Student: The target is an acyl dehydratase from Sphingomonas: MPGRFYDEWKEGDTVAHALRRTVTETDNLLISTLTHNPQPLHLDAEAAKDTEFGRILVNSCFTFSLLVGASVADTTEGVLVANLGFDEVRLPSPVFIGDTLHFESSCLSKRESRSRPTAGLVTWEHRAINQRGQTVCTMKRTALIQKAAA

The starting minibinder is: LDRDIRNLAKLYRSVTQLLADLQAGDDPSDAELEELEFKANLFKTRVEEVREDKAAEGDTTYDGTLAAFREKAAALGRASSEFIASVLRRR

Predicted starting complex, target first:
Amino acid sequence: MPGRFYDEWKEGDTVAHALRRTVTETDNLLISTLTHNPQPLHLDAEAAKDTEFGRILVNSCFTFSLLVGASVADTTEGVLVANLGFDEVRLPSPVFIGDTLHFESSCLSKRESRSRPTAGLVTWEHRAINQRGQTVCTMKRTALIQKAAA
Amino acid sequence: LDRDIRNLAKLYRSVTQLLADLQAGDDPSDAELEELEFKANLFKTRVEEVREDKAAEGDTTYDGTLAAFREKAAALGRASSEFIASVLRRR
Repeated sequence: MPGRFYDEWKEGDTVAHALRRTVTETDNLLISTLTHNPQPLHLDAEAAKDTEFGRILVNSCFTFSLLVGASVADTTEGVLVANLGFDEVRLPSPVFIGDTLHFESSCLSKRESRSRPTAGLVTWEHRAINQRGQTVCTMKRTALIQKAAA
Repeated sequence: LDRDIRNLAKLYRSVTQLLADLQAGDDPSDAELEELEFKANLFKTRVEEVREDKAAEGDTTYDGTLAAFREKAAALGRASSEFIASVLRRR
């Protein structure tokens, strides 16, 4: 189903998103190139071998973007007025090429909009988790979401 | 000495030293707790990846060493998590 209207969210609601996806060399190369990130840590396998990571570290901007995208169908699709912010972005575990991620979200809070009576604010925690059960990315996201009806 | 094994040893010492420093000092910042969690998770992950790589190569030279690192990673992960929880409880 598409996203939920403001009225349909309850604090504490948790959604396990459908996407399960392996991170590839192509993903990391594309995000790094597209965004002009030249970090050897993401792009130079020989240099990466000599770091504490021991291999290429996946660009966290890919992981962040994938987490947001993975949440869309079950949260905001078709009902989003605007993203208002991302807060408390954390990267508690590294992501490497070959890791398989799954994604979850929880509704943390909601409140009426004073300036937009046809919409309300919803805040979620979004979480990306790898095949070992380690959390690799979390964030709080606040968005302005349409109400079901006037 | 194998590069991967050397790097695991360095990482183990780095995480162990970080935990000891934070335990001995004043209340750690959120950034310091995040660094500890990240490094402990990295060590655990790298131990498993090196084990997998050596197995794929058919190289059993370091099986005992890697088993010991696996035990160290579990112990260090538990100690780090307990320390982080204790700091957060005091707040």

Where do they meet?

Tutor: Mostly on target loops: T51 to R55, R90 to P94, F96, R132 and Q134, along with the helical K49 and D50. The binder lays its second helix across these loops, while its first helix reaches the region of target K49. All structures and outcomes here are computer predictions, with nothing measured. Each design is built on the best so far, the incumbent, and compared with it.

Student: Binder E34 lies against target R90 and forms a salt bridge with it. What does E34→H do?

Tutor: It is predicted to strengthen binding, and becomes the incumbent. H34 still lies against R90, now with a hydrogen bond. Its ring may offer a better surface for the arginine, so an opposite charge seems unnecessary here.

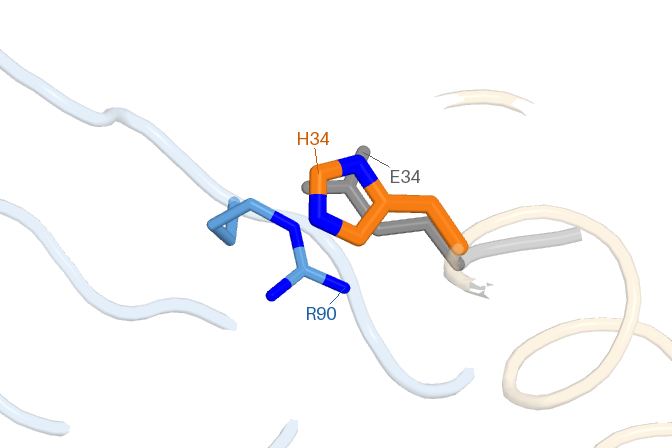
E34→H beside target R90, with the old side chain gray, the new one orange and target residues blue. Throughout, dashed lines are the polar contacts of just the one model drawn; a bond that most other predictions lack is treated as absent in the text.

Student: What about K39→E + E48→D? In the incumbent, K39 grazes target E52, and E48 rests on target R132.

Tutor: The pair is predicted to impair binding severely, and no reliable pose emerges. E39 may repel target E52, or the shorter D48 may lose its reach, but the effects cannot be separated.

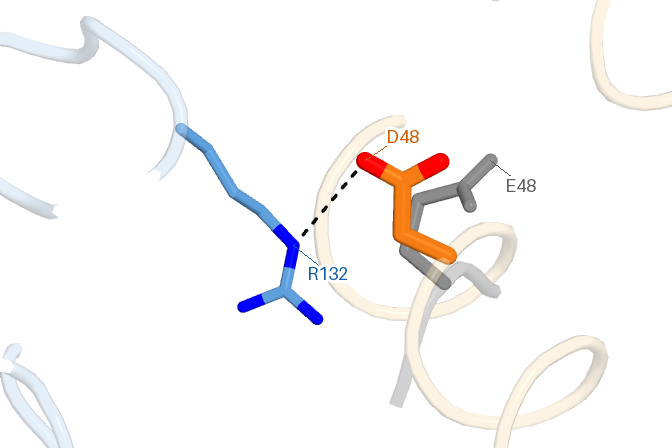
E48→D with target R132.

Student: N7 hydrogen-bonds to the backbone of target K49, and K44 just brushes target Q134. How does N7→Q + K44→F fare?

Tutor: This design is predicted to bind more tightly and takes over as incumbent. Q7 keeps the backbone bond, and F44 lightly touches target R132 and Q134. Removing a positive charge near R132 might help, but the contacts change little, and neither mutation can be credited alone.

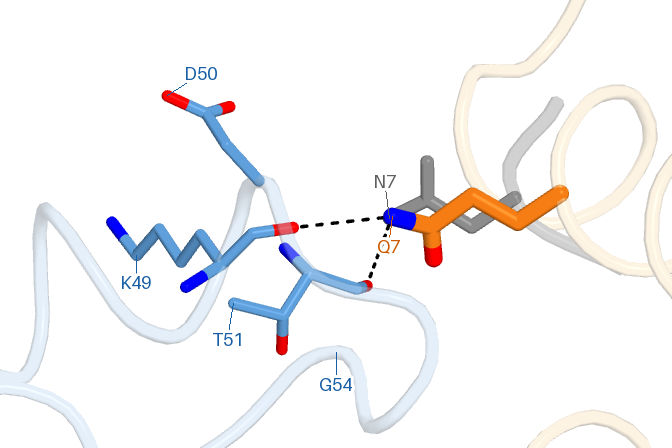
N7→Q with target K49, D50, T51 and G54.

Student: E37 forms a salt bridge with target R90 and leans on target P92. What happens with E37→Y?

Tutor: It is predicted to be very damaging, leaving no dependable pose. Tyrosine gives up the charge and adds a bulky ring, which may not fit against this loop.

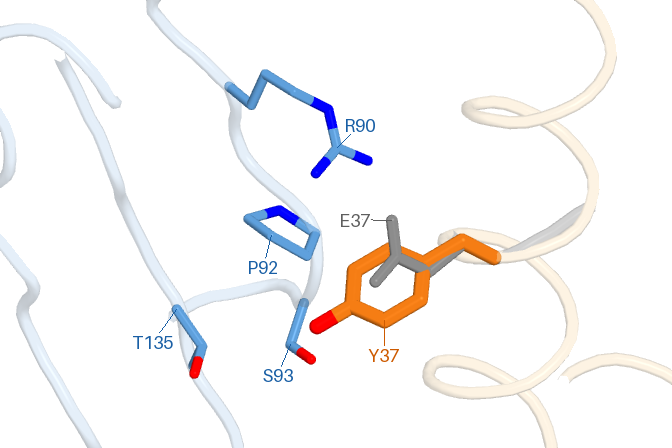
E37→Y laid onto the earlier design's pose, with target R90, P92, S93 and T135.

Student: And R46→H? The arginine lies on target F53 and hydrogen-bonds to its backbone.

Tutor: That is predicted to weaken binding. H46 still touches F53 and bonds to the backbone of both target E52 and F53, but binder Q7 loses its bond to target K49. Perhaps the shorter side chain shifts how the binder sits; an added hydrogen bond need not be a net gain.

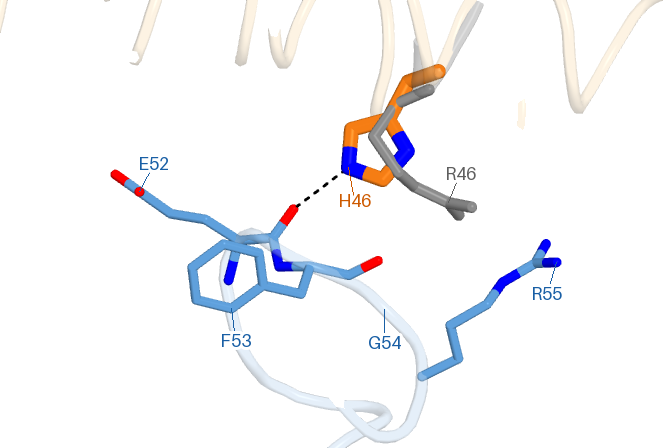
R46→H with target E52, F53, G54 and R55.

Student: D63, on the third helix, has no steady contact with the target. What does D63→A change?

Tutor: It is predicted to be tolerated, and the incumbent stays. A63 makes no lasting contact either, which probably explains the indifference, although binder L42 picks up a contact with target F96.

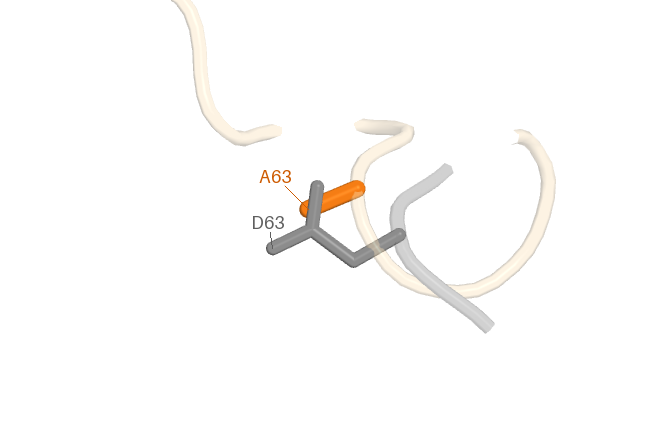
D63→A, with no target residue close enough to draw.

Student: N41 sits on target S93, hydrogen-bonding to it and to the backbone of target P92. E49 pairs with target R55 and touches target F96, near the like charge of target D99. What of N41→Q + E49→A?

Tutor: Binding is predicted to stay about the same, so neither is kept. Q41 holds on to S93 and trades the P92 bond for bonds to target Q134. A49 only skims target R55 and R132, while binder D53 takes up a salt bridge with R55. Gains and losses may cancel.

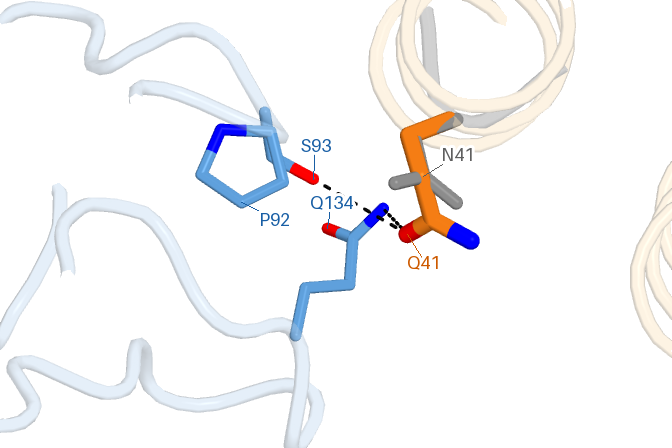
N41→Q with target P92, S93 and Q134.

Student: Suppose the same asparagine, with its bonds to target P92 and S93, changes alone: N41→K.

Tutor: Binding is predicted to weaken drastically, with no trustworthy pose. Since glutamine is accommodated in the previous pair, the likely preference is for a neutral amide, which can both donate and accept hydrogen bonds. Lysine only donates, and brings a charge that may be hard to bury.

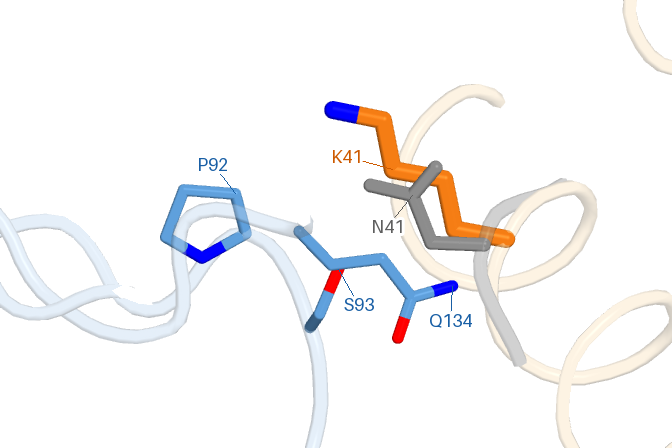
N41→K with target P92, S93 and Q134.

Student: How about E49→Q + K72→D? E49 has its salt bridge to target R55 and its contact with target F96, while K72 has no steady partner.

Tutor: The pair is predicted to improve binding and becomes the incumbent. Q49 rests on both R55 and F96, and binder D53 supplies a salt bridge to R55. A neutral amide plausibly keeps the packing while avoiding repulsion from target D99. D72 stays off the interface, though an indirect contribution is possible.

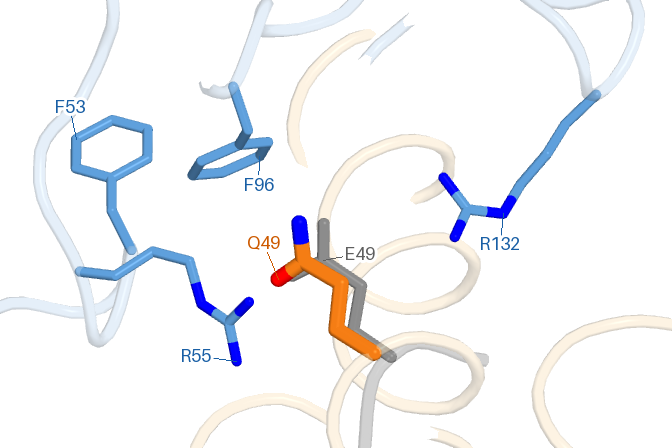
E49→Q with target F53, R55, F96 and R132.

Student: Neither L1 nor D63 holds a contact with the target. What comes of L1→Q + D63→A?

Tutor: They are predicted to leave binding essentially unchanged, and are not carried forward. Both new residues remain clear of the target. Binder F44 loses a contact with target R132, apparently at little cost.

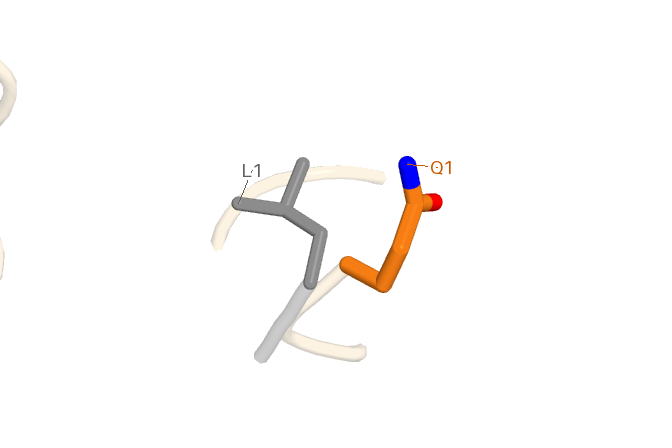
L1→Q, with no target residue within drawing range.

Student: E57 is on the second helix, without a steady target contact. Does E57→Q matter?

Tutor: It is predicted to be neutral, so the incumbent stands. Q57 finds no partner either, and the charge is probably too far from the site to count.

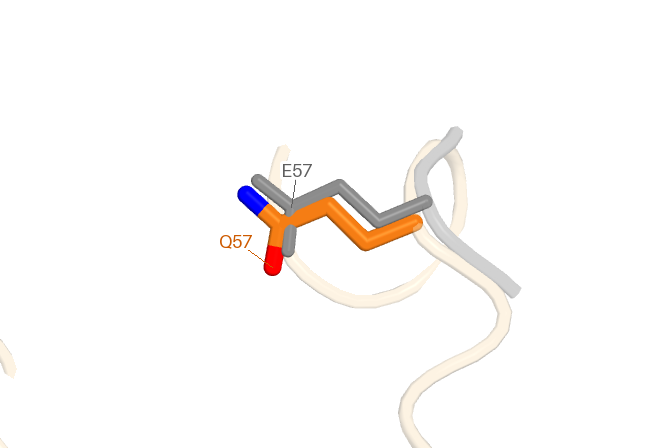
E57→Q, with no target residue near enough to show.

Student: And D63→A + E71→A, at two third-helix positions that do not engage the target?

Tutor: These are predicted to be tolerated, with no gain to keep. Neither alanine reaches the target, though binder E48 now rests on target R132. These acids seem dispensable for the interface.

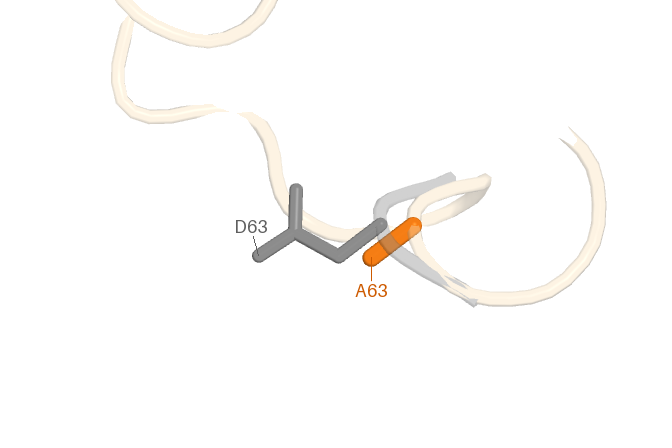
D63→A, with no target residue close enough to appear.

Student: R3 forms a salt bridge with target D50, and Q49 lies on target R55 and F96. What does R3→H + Q49→D give?

Tutor: A design predicted to bind far more weakly. H3 trades the salt bridge for a bond to the backbone of target K49. D49 forms salt bridges with target R55 and R132 but leaves F96. The new charge pairs evidently do not make up for what is lost, and either mutation could be responsible.

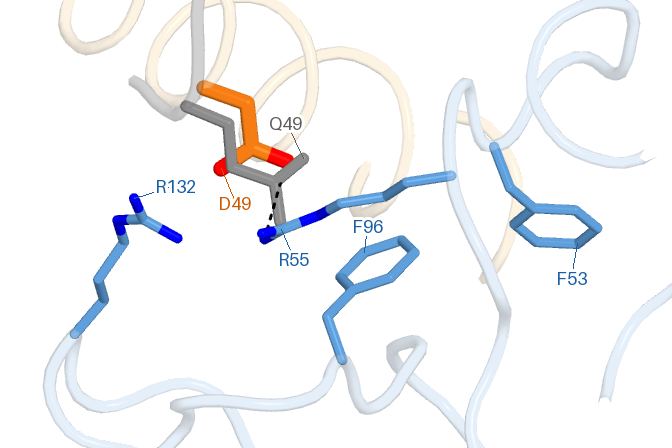
Q49→D with target F53, R55, F96 and R132.

Student: F38 nestles against target F53, S93 and P94, and L42 against target E52, F53 and P94. What about F38→I + L42→Q?

Tutor: This is predicted to be highly damaging, and no convincing pose remains. The two original residues cover a largely hydrophobic patch. Replacing an aromatic ring with a smaller branched group and a leucine with a polar amide probably spoils that fit, though their shares are unknown.

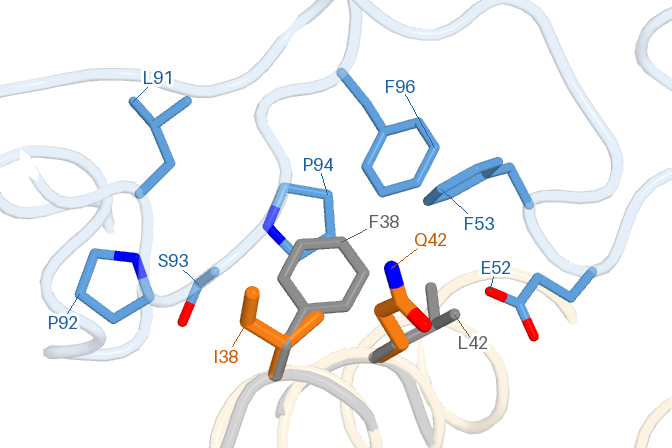
F38→I + L42→Q laid onto the earlier design's pose, with target E52, F53, L91 to P94 and F96.

Student: In the incumbent, F44 rests on target R132, and Q49 on target R55 and F96. How does F44→K + Q49→D do?

Tutor: It is predicted to impair binding greatly. K44 merely brushes target Q134. D49 again pairs with R55 and R132 and leaves F96, while binder D53 loses its bridge to R55. Two poor designs sharing D49 make it suspect, perhaps because its short side chain pulls the arginines out of place, but it never appears alone.

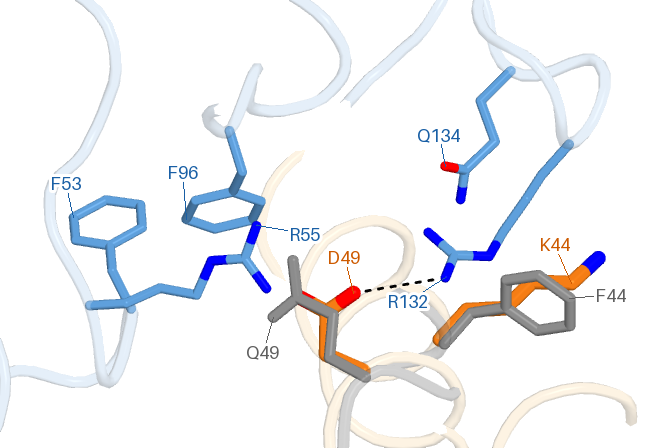
F44→K + Q49→D with target F53, R55, F96, R132 and Q134.

Student: E37 leans on target P92. R46 lies on target F53 and G54 and bonds to the F53 backbone, close to the like charge of target R55. What follows from E37→Q + R46→E?

Tutor: Binding is predicted to weaken sharply, and the pose becomes uncertain. Glutamate might seem a good match for R55, but it cannot donate a hydrogen bond to a backbone carbonyl as arginine can. Losing the charge at binder position 37 may also contribute.

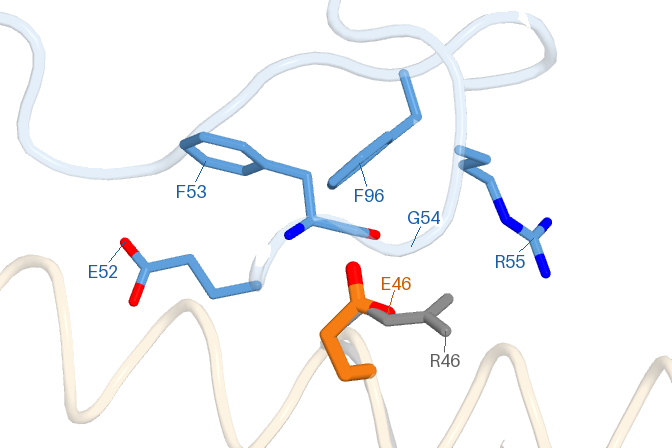
R46→E laid onto the earlier design's pose, with target E52, F53, G54, R55 and F96.

Student: What about L42→M + D53→L? L42 contacts target E52, F53 and P94, and binder D53 forms a salt bridge with target R55.

Tutor: The design is predicted to bind much more weakly. M42 keeps the same neighbors, while L53 has no steady contact. The lost bridge is a plausible cause, since Q49 cannot replace that charge, but methionine may also fit less snugly than leucine.

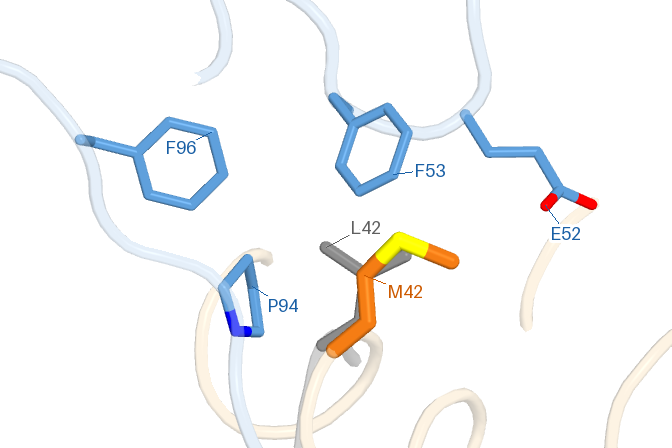
L42→M with target E52, F53, P94 and F96.

Student: T45 touches target F96 and hydrogen-bonds to target Q134, while T61, in a loop, has no steady contact. And T45→S + T61→S?

Tutor: They are predicted to make little difference and are not kept. S45 loses F96 but bonds to both Q134 and target R132, and S61 stays clear. Binder E52 loses its salt bridge to R132, while binder E48 gains a contact there. The hydroxyl at 45 may matter more than the methyl.

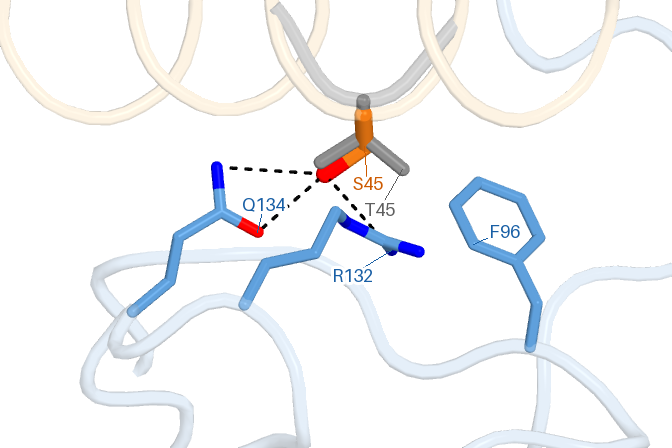
T45→S with target F96, R132 and Q134.

Student: Which design comes out best overall?

Tutor: The one carrying N7→Q + E34→H + K44→F + E49→Q + K72→D. It has a confidently modelled interface and is predicted to bind far more tightly than the start. Its sequence is: LDRDIRQLAKLYRSVTQLLADLQAGDDPSDAELHELEFKANLFFTRVEQVREDKAAEGDTTYDGTLAAFREDAAALGRASSEFIASVLRRR

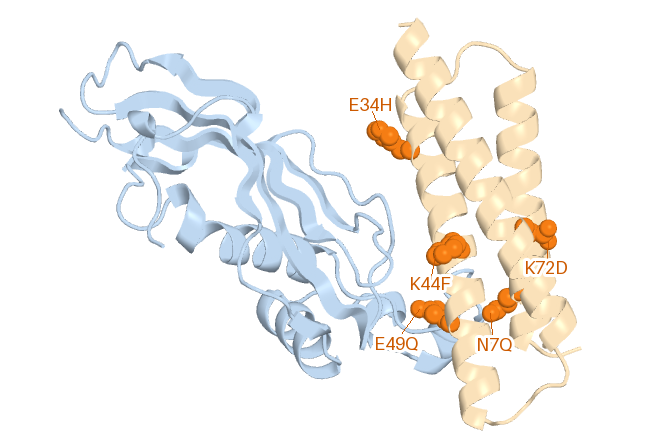
The final complex, with the target pale blue, the binder pale orange and side chains that differ from the start as orange spheres.

Student: So what does this target want from a binder?

Tutor: The predictions favor a helix with a hydrophobic center, F38 and L42, over target F53 and P94. Around it they favor a neutral amide at 41 for target S93, a small hydroxyl side chain at 45 for target Q134, and arginine at 46 for the backbone of target F53. Histidine at 34 suits target R90, with glutamate retained at 37 beside target P92.

Evidence from paired mutations is less certain, but it supports Q49 against target R55 and F96, D53 as the charged partner of R55, and F44 near target R132. On the first helix, R3 pairs with target D50 and Q7 bonds to the backbone of target K49. Binder positions 1, 57, 61, 63 and 71 accept the substitutions tried.

The predictions disfavor tyrosine at 37, lysine at 41 and histidine at 46. From pairs, they also caution against a smaller or more polar hydrophobic center, removing the acid at 53, and placing acids at 39 or 46 or aspartate at 49. Although the site is rich in arginines, side chains that fit its shape appear to count for more than extra salt bridges.